# Changing a nanobody against a Microvirga HipA N-terminal subdomain protein

The target is a HipA N-terminal subdomain 1 domain-containing protein from Microvirga.

Target sequence: MTYSLTKLAIGSYDLWLDGKIIGSVVKGGSKDAPIWIAELLVNAPKQLPSPFTRAEYEFTTLGEVRKWLGLPVDSES

Starting nanobody, numbered sequentially rather than by an antibody scheme: QVQLQESGGGLVQAGGSLRLSCAASGSDISGAKVTWYRQAPGKQREWVATMYRSGIKLYASSVEGRFTLSRDNAKNTVYLQMNSLKPEDTAVYYCNLVANGSQYWGQGTQVTVSS

This is the structural model for those sequences.
């Protein structure tokens, strides 16, 4: 199982798992206190793909999201 | 099956307002991402705004400050309030819903802004 992110706009990514769009990674919060949310787009959260154990997780940076999903951390951004 | 029905389009004078609705059936919008796109004749489809599952709202720079998303989970509907409309906003507006590994499109609603 391999996750991927496709950038849609500044601060917005589609989250793919094995060729299916399953979620989003999106920046929120304020300029001074940004957050990143990884969310699964499911009606009922059962048998969620690792590392998800619930539908939404909050992170401080996109790099933390990438690391948590097992993706390369982009050192240039 | 999931179906989307856009409504609220029409003819309006520049500077006017319209409220578009995207009503969903067969899927709960509280677990979904809902996006508005628009397409004018002869142009590529343009992203307008997205309501994320979390409630985060993002807007294209061309509409930010004029358009506002909202969501009514009881009616299973996402709204796009469009204020200070310009002739450049003239297009067919489409609703897109992503949930449970699939995406769905509405048929579109025409918005025409006259000068």
């Amino acid at each position: 199982m391999t996750y991927s992110l496709t950038k849609l706009a500044i601060g917005s990514y589609d989250l793919w798992l094995d060729g299916k769009i399953i979620g989003s990674v999106v920046k929120g919060g304020s300029k001074d206190a940004p957050i990143w949310i990884a969310e699964l787009l499911v009606n009922a959260p059962k048998q969620l793909p690792s590392p998800f154990t619930r539908a939404e997780y909050e992170f401080t940076t996109l790099g933390e999201v990438r690391k948590w999903l097992g993706l390369p951390v982009d050192s240039e951004s | 099956q999931v179906q989307l029905q856009e409504s609220g389009g029409g003819l309006v004078q520049a500077g006017g307002s319209l409220r578009l609705s995207c009503a969903a059936s067969g899927s709960d919008i509280s677990g979904a991402k809902v996006t508005w796109y628009r397409q004018a004749p002869g142009k590529q489809r343009e992203w307008v705004a997205t309501m994320y599952r979390s409630g985060i709202k993002l807007y294209a720079s061309s509409v930010e400050g004029r358009f506002t998303l909202s969501r009514d989970n009881a009616k299973n509907t996402v709204y796009l309030q469009m204020n200070s409309l310009k002739p450049e906003d003239t297009a067919v507006y489409y609703c897109n819903l992503v949930a449970n590994g699939s995406q769905y499109w509405g048929q579109g609603t025409q918005v025409t802004v006259s000068s």

All structures and effects on binding described here are computed, not measured.

## 1. K33→R

What does K33→R, in the binder's CDR1, do to the starting design?

It is predicted to improve binding. Arginine keeps lysine's salt bridge to target D14 and its packing against L41, and adds a hydrogen bond to S24. Its broader charged tip probably bridges the neighboring polar groups better. R33 is carried forward.

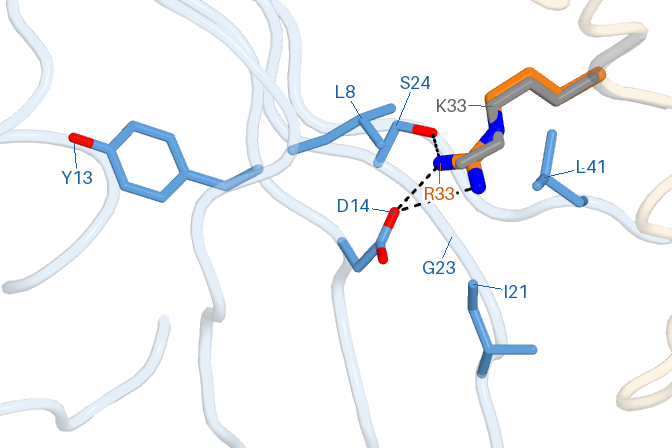
K33→R near target D14, S24 and L41, with the old side chain gray, the new one orange and target residues blue. Each close-up shows one of several predicted models, with close polar atoms joined by dashes; the text goes by what most predictions agree on, which may be fewer bonds.

## 2. G31→N and Y52→G

What happens when G31→N in CDR1 is paired with Y52→G in CDR2?

Predicted binding is much weaker than for the best design so far, and no reliable placement emerges. G31 made a backbone hydrogen bond with target V42, while Y52 hydrogen-bonded to S12 and lay against S24, V26 and E39. Losing the ring is a plausible cause, but the changes cannot be separated. Both are dropped.

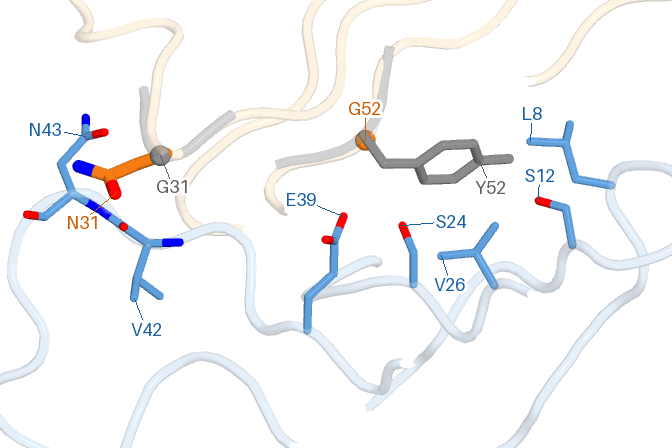
G31→N and Y52→G, overlaid on the earlier pose, near target S12, V26 and V42.

## 3. R33→L

How does R33→L fare in CDR1?

The change is predicted to be very harmful, leaving the binder's position uncertain. Leucine might pack against target L41, but it cannot replace arginine's salt bridge to D14 or hydrogen bond to S24. R33 stays.

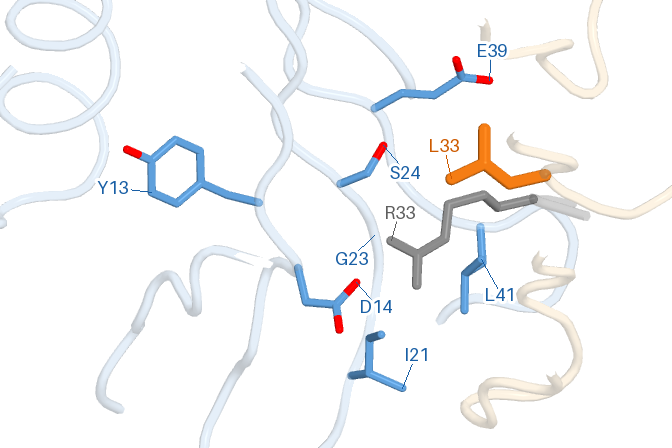
R33→L near target D14, S24 and L41.

## 4. R53→K and S54→H

What follows from making R53→K and S54→H together in CDR2?

They are predicted to impair binding severely, and the model finds no convincing pose. R53 hydrogen-bonded to the backbone of target L40 and V42, S54 contacted I37 and E56, and both bonded to E39. Lysine has fewer donor groups and histidine needs more room, so either could be responsible. Neither is kept.

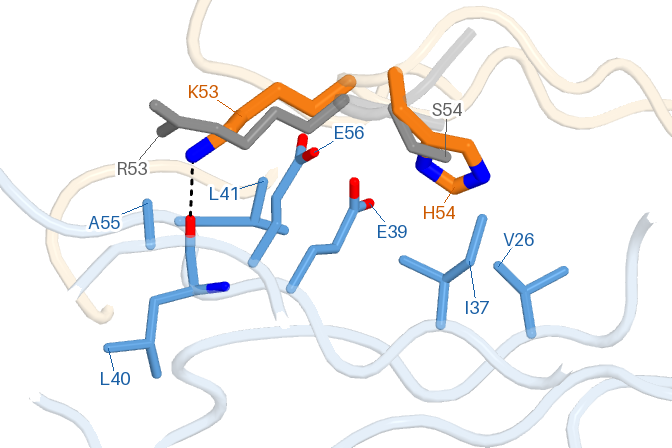
R53→K and S54→H near target I37, E39, L40 and E56.

## 5. G31→S and Y52→F

What is the effect of G31→S in CDR1 with Y52→F in CDR2?

Predicted binding is stronger. Position 31 trades its backbone bond with target V42 for a hydrogen bond to N43. F52 gives up tyrosine's bond to S12, but packs against S12 and L8 as well as S24, V26 and E39. Elsewhere, binder S27 loses its bond to N43, and R53 its packing on E39. This variant cannot apportion the credit, and both changes are carried forward.

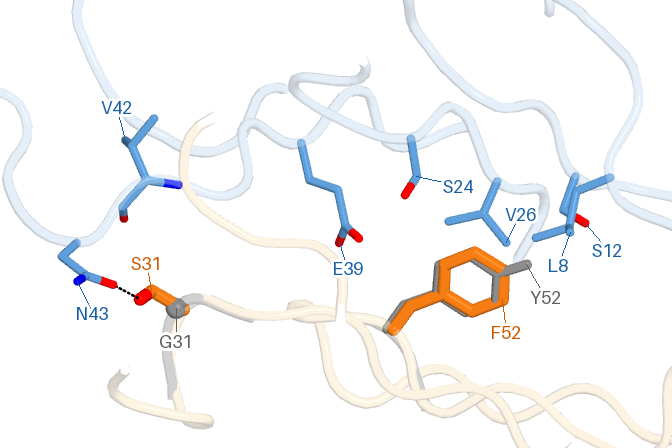
G31→S and Y52→F near target L8, S12, V26 and N43.

## 6. R33→K

With S31 and F52 in place, what does R33→K do in CDR1?

Predicted binding becomes far weaker, with no dependable pose. Lysine paired with target D14 in the starting design, but lacked arginine's bond to S24. Positive charge alone seems insufficient, though the contacts do not explain so large a drop. Arginine is retained.

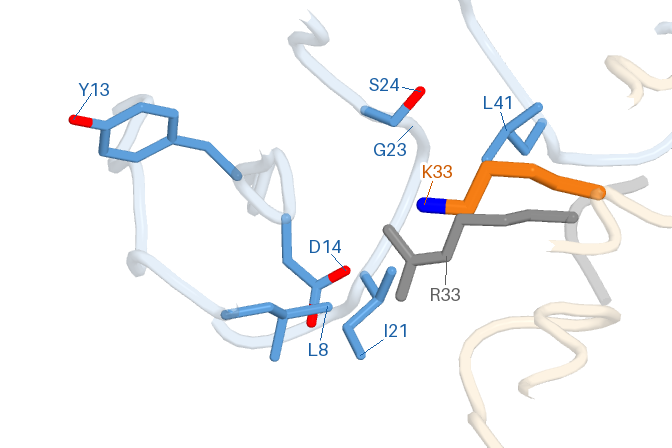
R33→K near target D14, S24 and L41.

## 7. S31→T and I56→V

How does the binder respond to S31→T in CDR1 plus I56→V in CDR2?

The pair is predicted to be very harmful, and the binder shifts on the target. T31 only grazes target N43, to which serine hydrogen-bonded. The shorter V56 makes no consistent contact, whereas isoleucine rested on V26 and I37. Either loss could matter, and both changes are discarded.

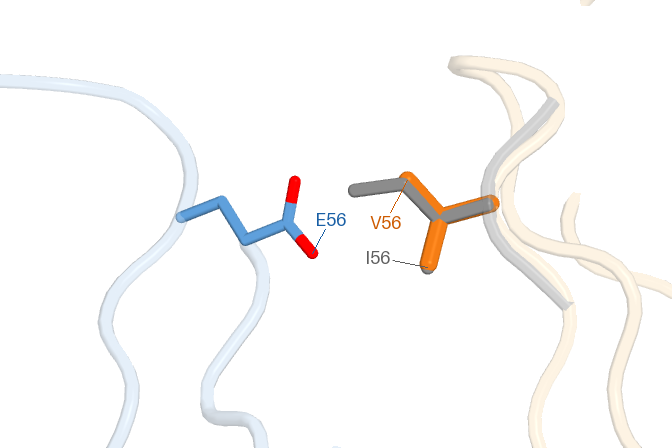
Binder I56→V with target E56, the old binder overlaid on the new pose.

## 8. R53→F

What comes of R53→F in CDR2?

It is predicted to impair binding greatly. The ring packs against target E39, L40, L41 and V42, but the hydrogen bonds to E39 and the L40 and V42 backbone disappear. Binder N100 also loses its bonds to the L41 and N43 backbone, while gaining another to N43. Packing apparently cannot replace this polar network, so R53 stays.

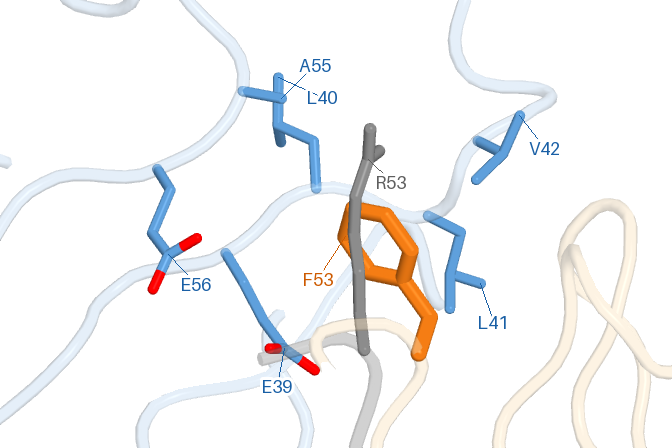
R53→F near target E39, L40, L41 and V42.

## 9. V98→M

What does V98→M do in CDR3?

Predicted binding is much weaker. Methionine packs against target I21 and L41 just as valine does, so the contacts do not explain the result. A compact, less flexible side chain may fit better. V98 remains.

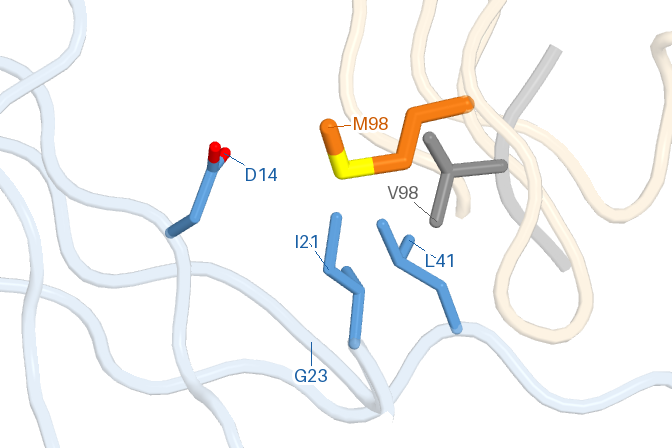
V98→M near target I21 and L41.

## 10. S54→A

How does S54→A affect CDR2?

The change is predicted to be helpful. Alanine keeps the backbone hydrogen bond to target E39 and loses serine's packing on I37. No new contact accounts for the gain, but the hydroxyl appears dispensable. A54 joins the best design so far.

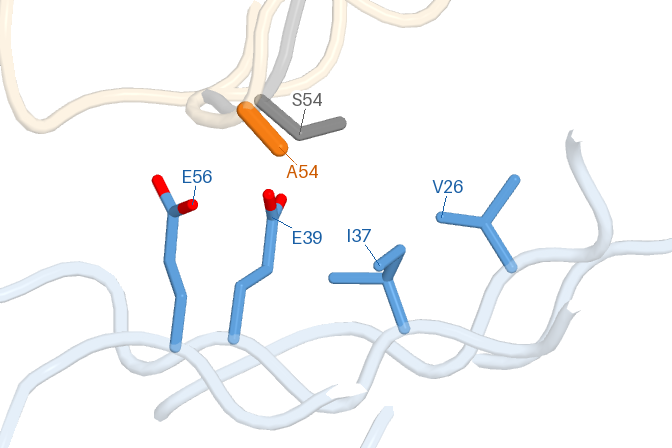
S54→A near target I37 and E39.

## 11. I56→L and S102→Y

What results from I56→L in CDR2 together with S102→Y in CDR3?

Predicted binding is far weaker, and the complex has no trustworthy arrangement. I56 sat against target V26 and I37, while S102 merely brushed I21. Leucine's different branching or tyrosine's bulk could disturb the fit. Neither is tested alone, and neither is kept.

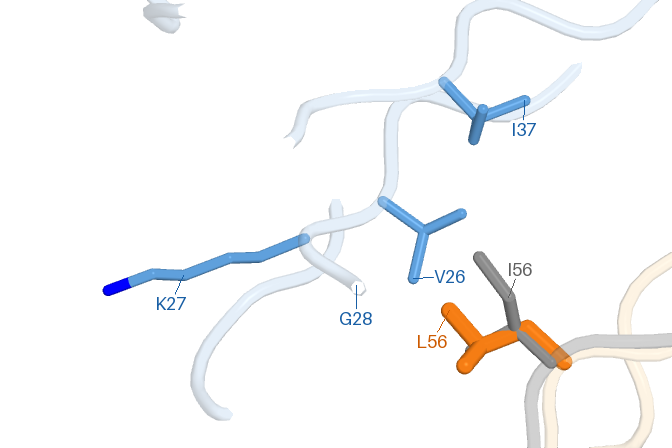
I56→L, overlaid on the earlier pose, near target V26 and I37.

## 12. F52→Y

What happens when F52→Y is made by itself in CDR2?

It is predicted to impair binding. Tyrosine restores the hydrogen bond to target S12 and still rests on S24 and V26, but stops packing against L8, S12 and E39. Binder S31 also loses its bond to N43, and R33 its contact with L8. This suggests that phenylalanine's snug packing outweighs the hydroxyl's bond and contributed to the gain in variant 5. F52 stays.

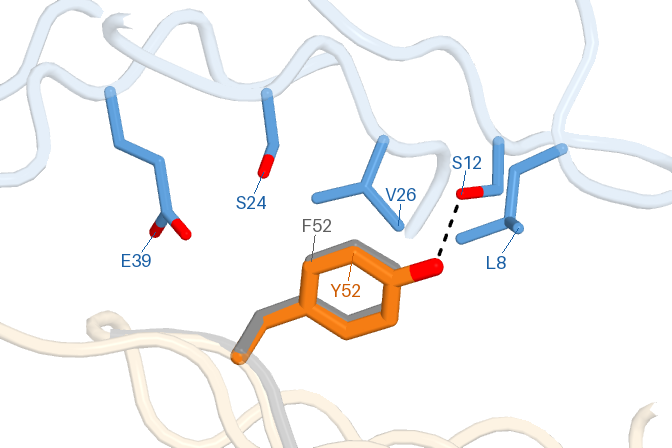
F52→Y near target L8, S12, S24 and V26.

## 13. V98→Y

How does V98→Y fare in CDR3?

This change is predicted to be very harmful. Tyrosine touches target I21 but loses L41. Binder R33 and F52 both lose contact with L8, and R53 loses its bond to the V42 backbone. As with methionine, a larger side chain seems to fit poorly, so valine is kept.

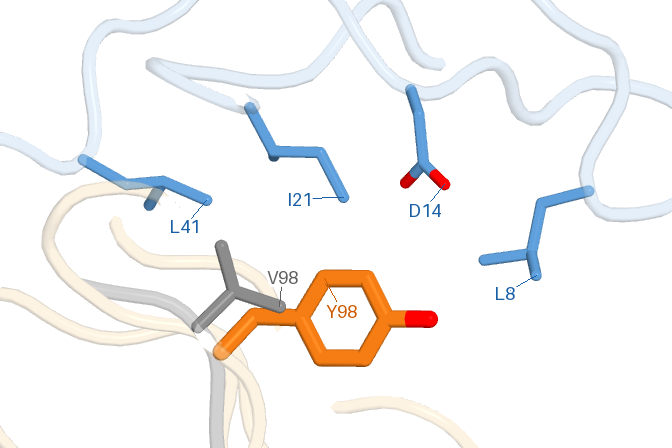
V98→Y near target L8, I21 and L41.

## 14. Q103→M

What is the effect of Q103→M in CDR3?

It is predicted to be harmless, with binding about unchanged. Glutamine only skims target W16 and I21, and methionine only skims I21. The position probably lies too far toward the edge to matter much. The best design so far keeps Q103.

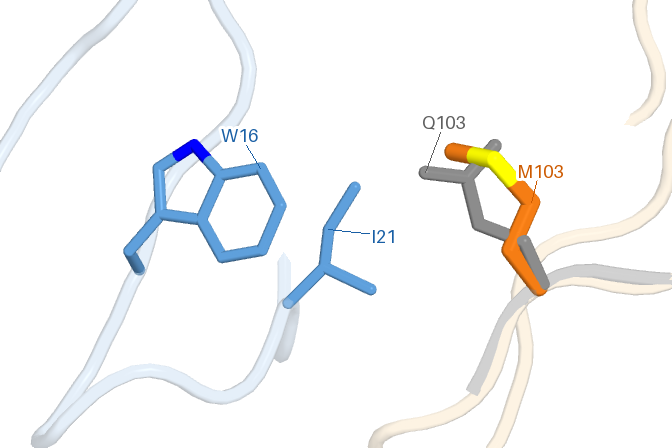
Q103→M near target W16 and I21.

## 15. N100→R

What does N100→R do in CDR3?

Predicted binding is weaker. The backbone pairing with target L41 survives, but asparagine's hydrogen bond to the N43 backbone is lost. The short amide is probably better placed for that bond than arginine's distant tip. N100 is retained.

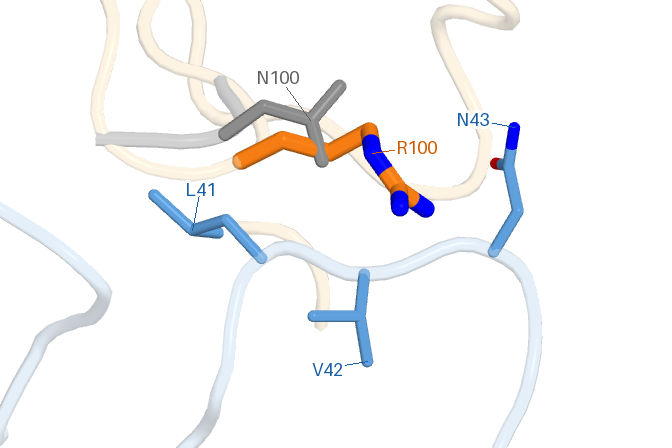
N100→R near target L41, V42 and N43.

## 16. R53→L

What follows from R53→L in CDR2?

It is predicted to impair binding sharply. Leucine keeps the backbone bond to target E39 and the packing on L41, but cannot hydrogen-bond to the L40 and V42 backbone. Binder T50 gains contact with L8 and A54 with I37, while R33 loses L8. The added packing does not seem to compensate, and the change is dropped.

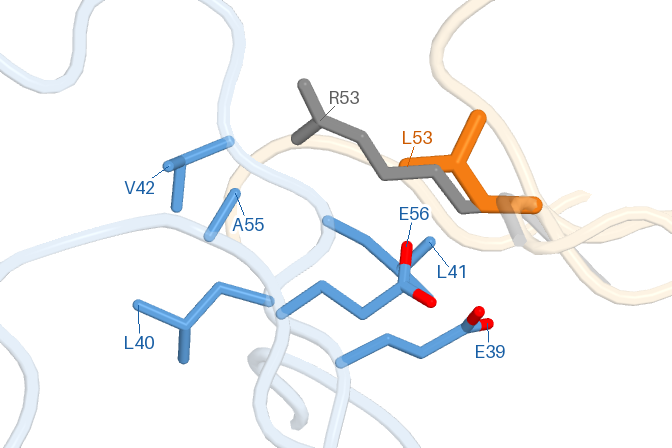
R53→L near target E39, L40, L41 and V42.

## 17. R53→N

How does R53→N fare at this CDR2 position?

The change is predicted to be harmful, though less so than leucine. Asparagine also keeps the contacts with target E39 and L41, but appears too short to bond to L40 and V42. Binder A54 gains I37 and R33 loses L8. The contacts leave the milder penalty unexplained. R53 stays.

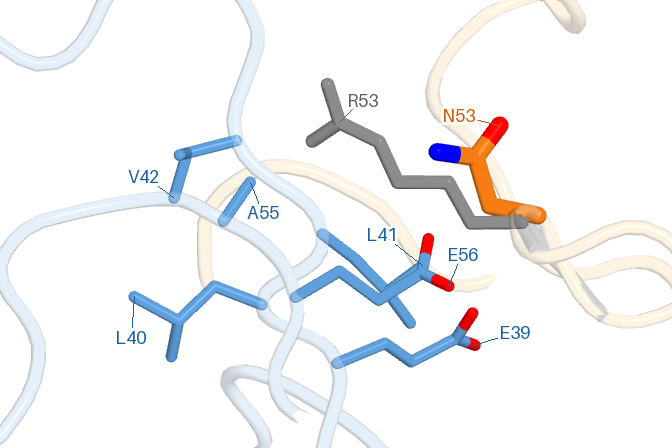
R53→N near target E39, L40, L41 and V42.

## 18. R53→S

What comes of R53→S in CDR2?

Predicted binding is much weaker. Serine only packs against target V42, losing arginine's hydrogen bonds to E39, L40 and V42 and its contact with L41. The site appears to need reach as well as polarity, so arginine is kept.

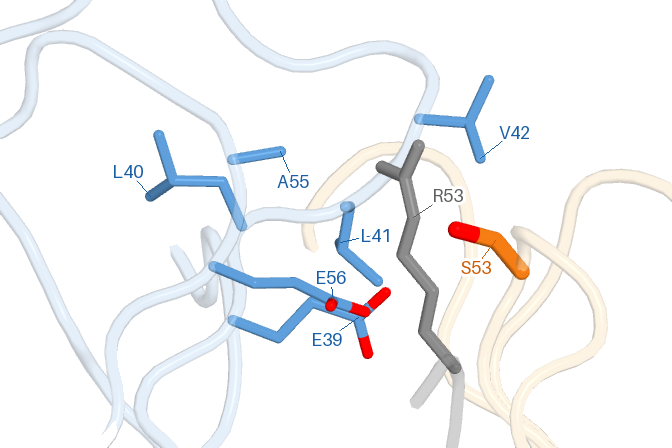
R53→S near target E39, L40, L41 and V42.

## The best design and what the target favors

The best design overall is variant 10, carrying G31→S, K33→R, Y52→F and S54→A. Its interface is modelled with confidence, and its predicted binding is much stronger than the starting design's.

Final sequence: QVQLQESGGGLVQAGGSLRLSCAASGSDISSARVTWYRQAPGKQREWVATMFRAGIKLYASSVEGRFTLSRDNAKNTVYLQMNSLKPEDTAVYYCNLVANGSQYWGQGTQVTVSS

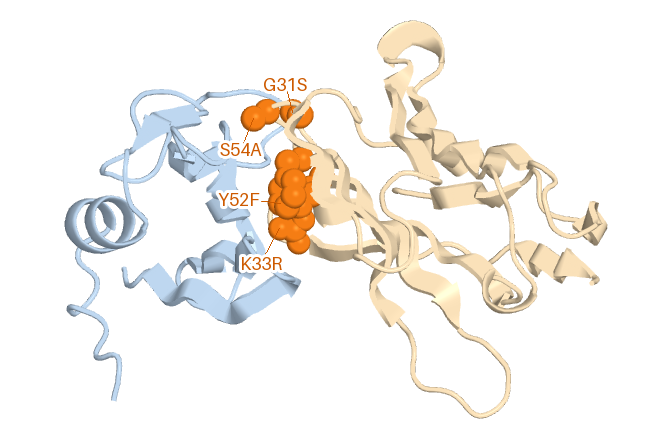
The final complex, with the target pale blue, the binder pale orange and side chains that differ from the start shown as orange spheres.

The predictions favor arginine at binder positions 33 and 53. R33 pairs with target D14, bonds to S24 and packs on L8 and L41, while R53 reaches the backbone of L40 and V42. Every replacement tried for either arginine lowers predicted binding.

They also favor well-fitted hydrophobic side chains: F52 across target L8, S12, S24, V26 and E39, and compact V98 against I21 and L41. Binder I56 covers target V26 and I37, L58 touches V26, and framework W47 touches A9, though none of these is tested alone.

Short side chains suit the remaining sites. Binder S31 and N100 hydrogen-bond to target N43, and A54 is preferred to serine. Backbone bonds link binder R53 and A54 to target E39, N100 to L41, and G101 to I21.

The predictions argue against replacing either arginine, restoring the hydroxyl at 52, enlarging 98 or putting arginine at 100.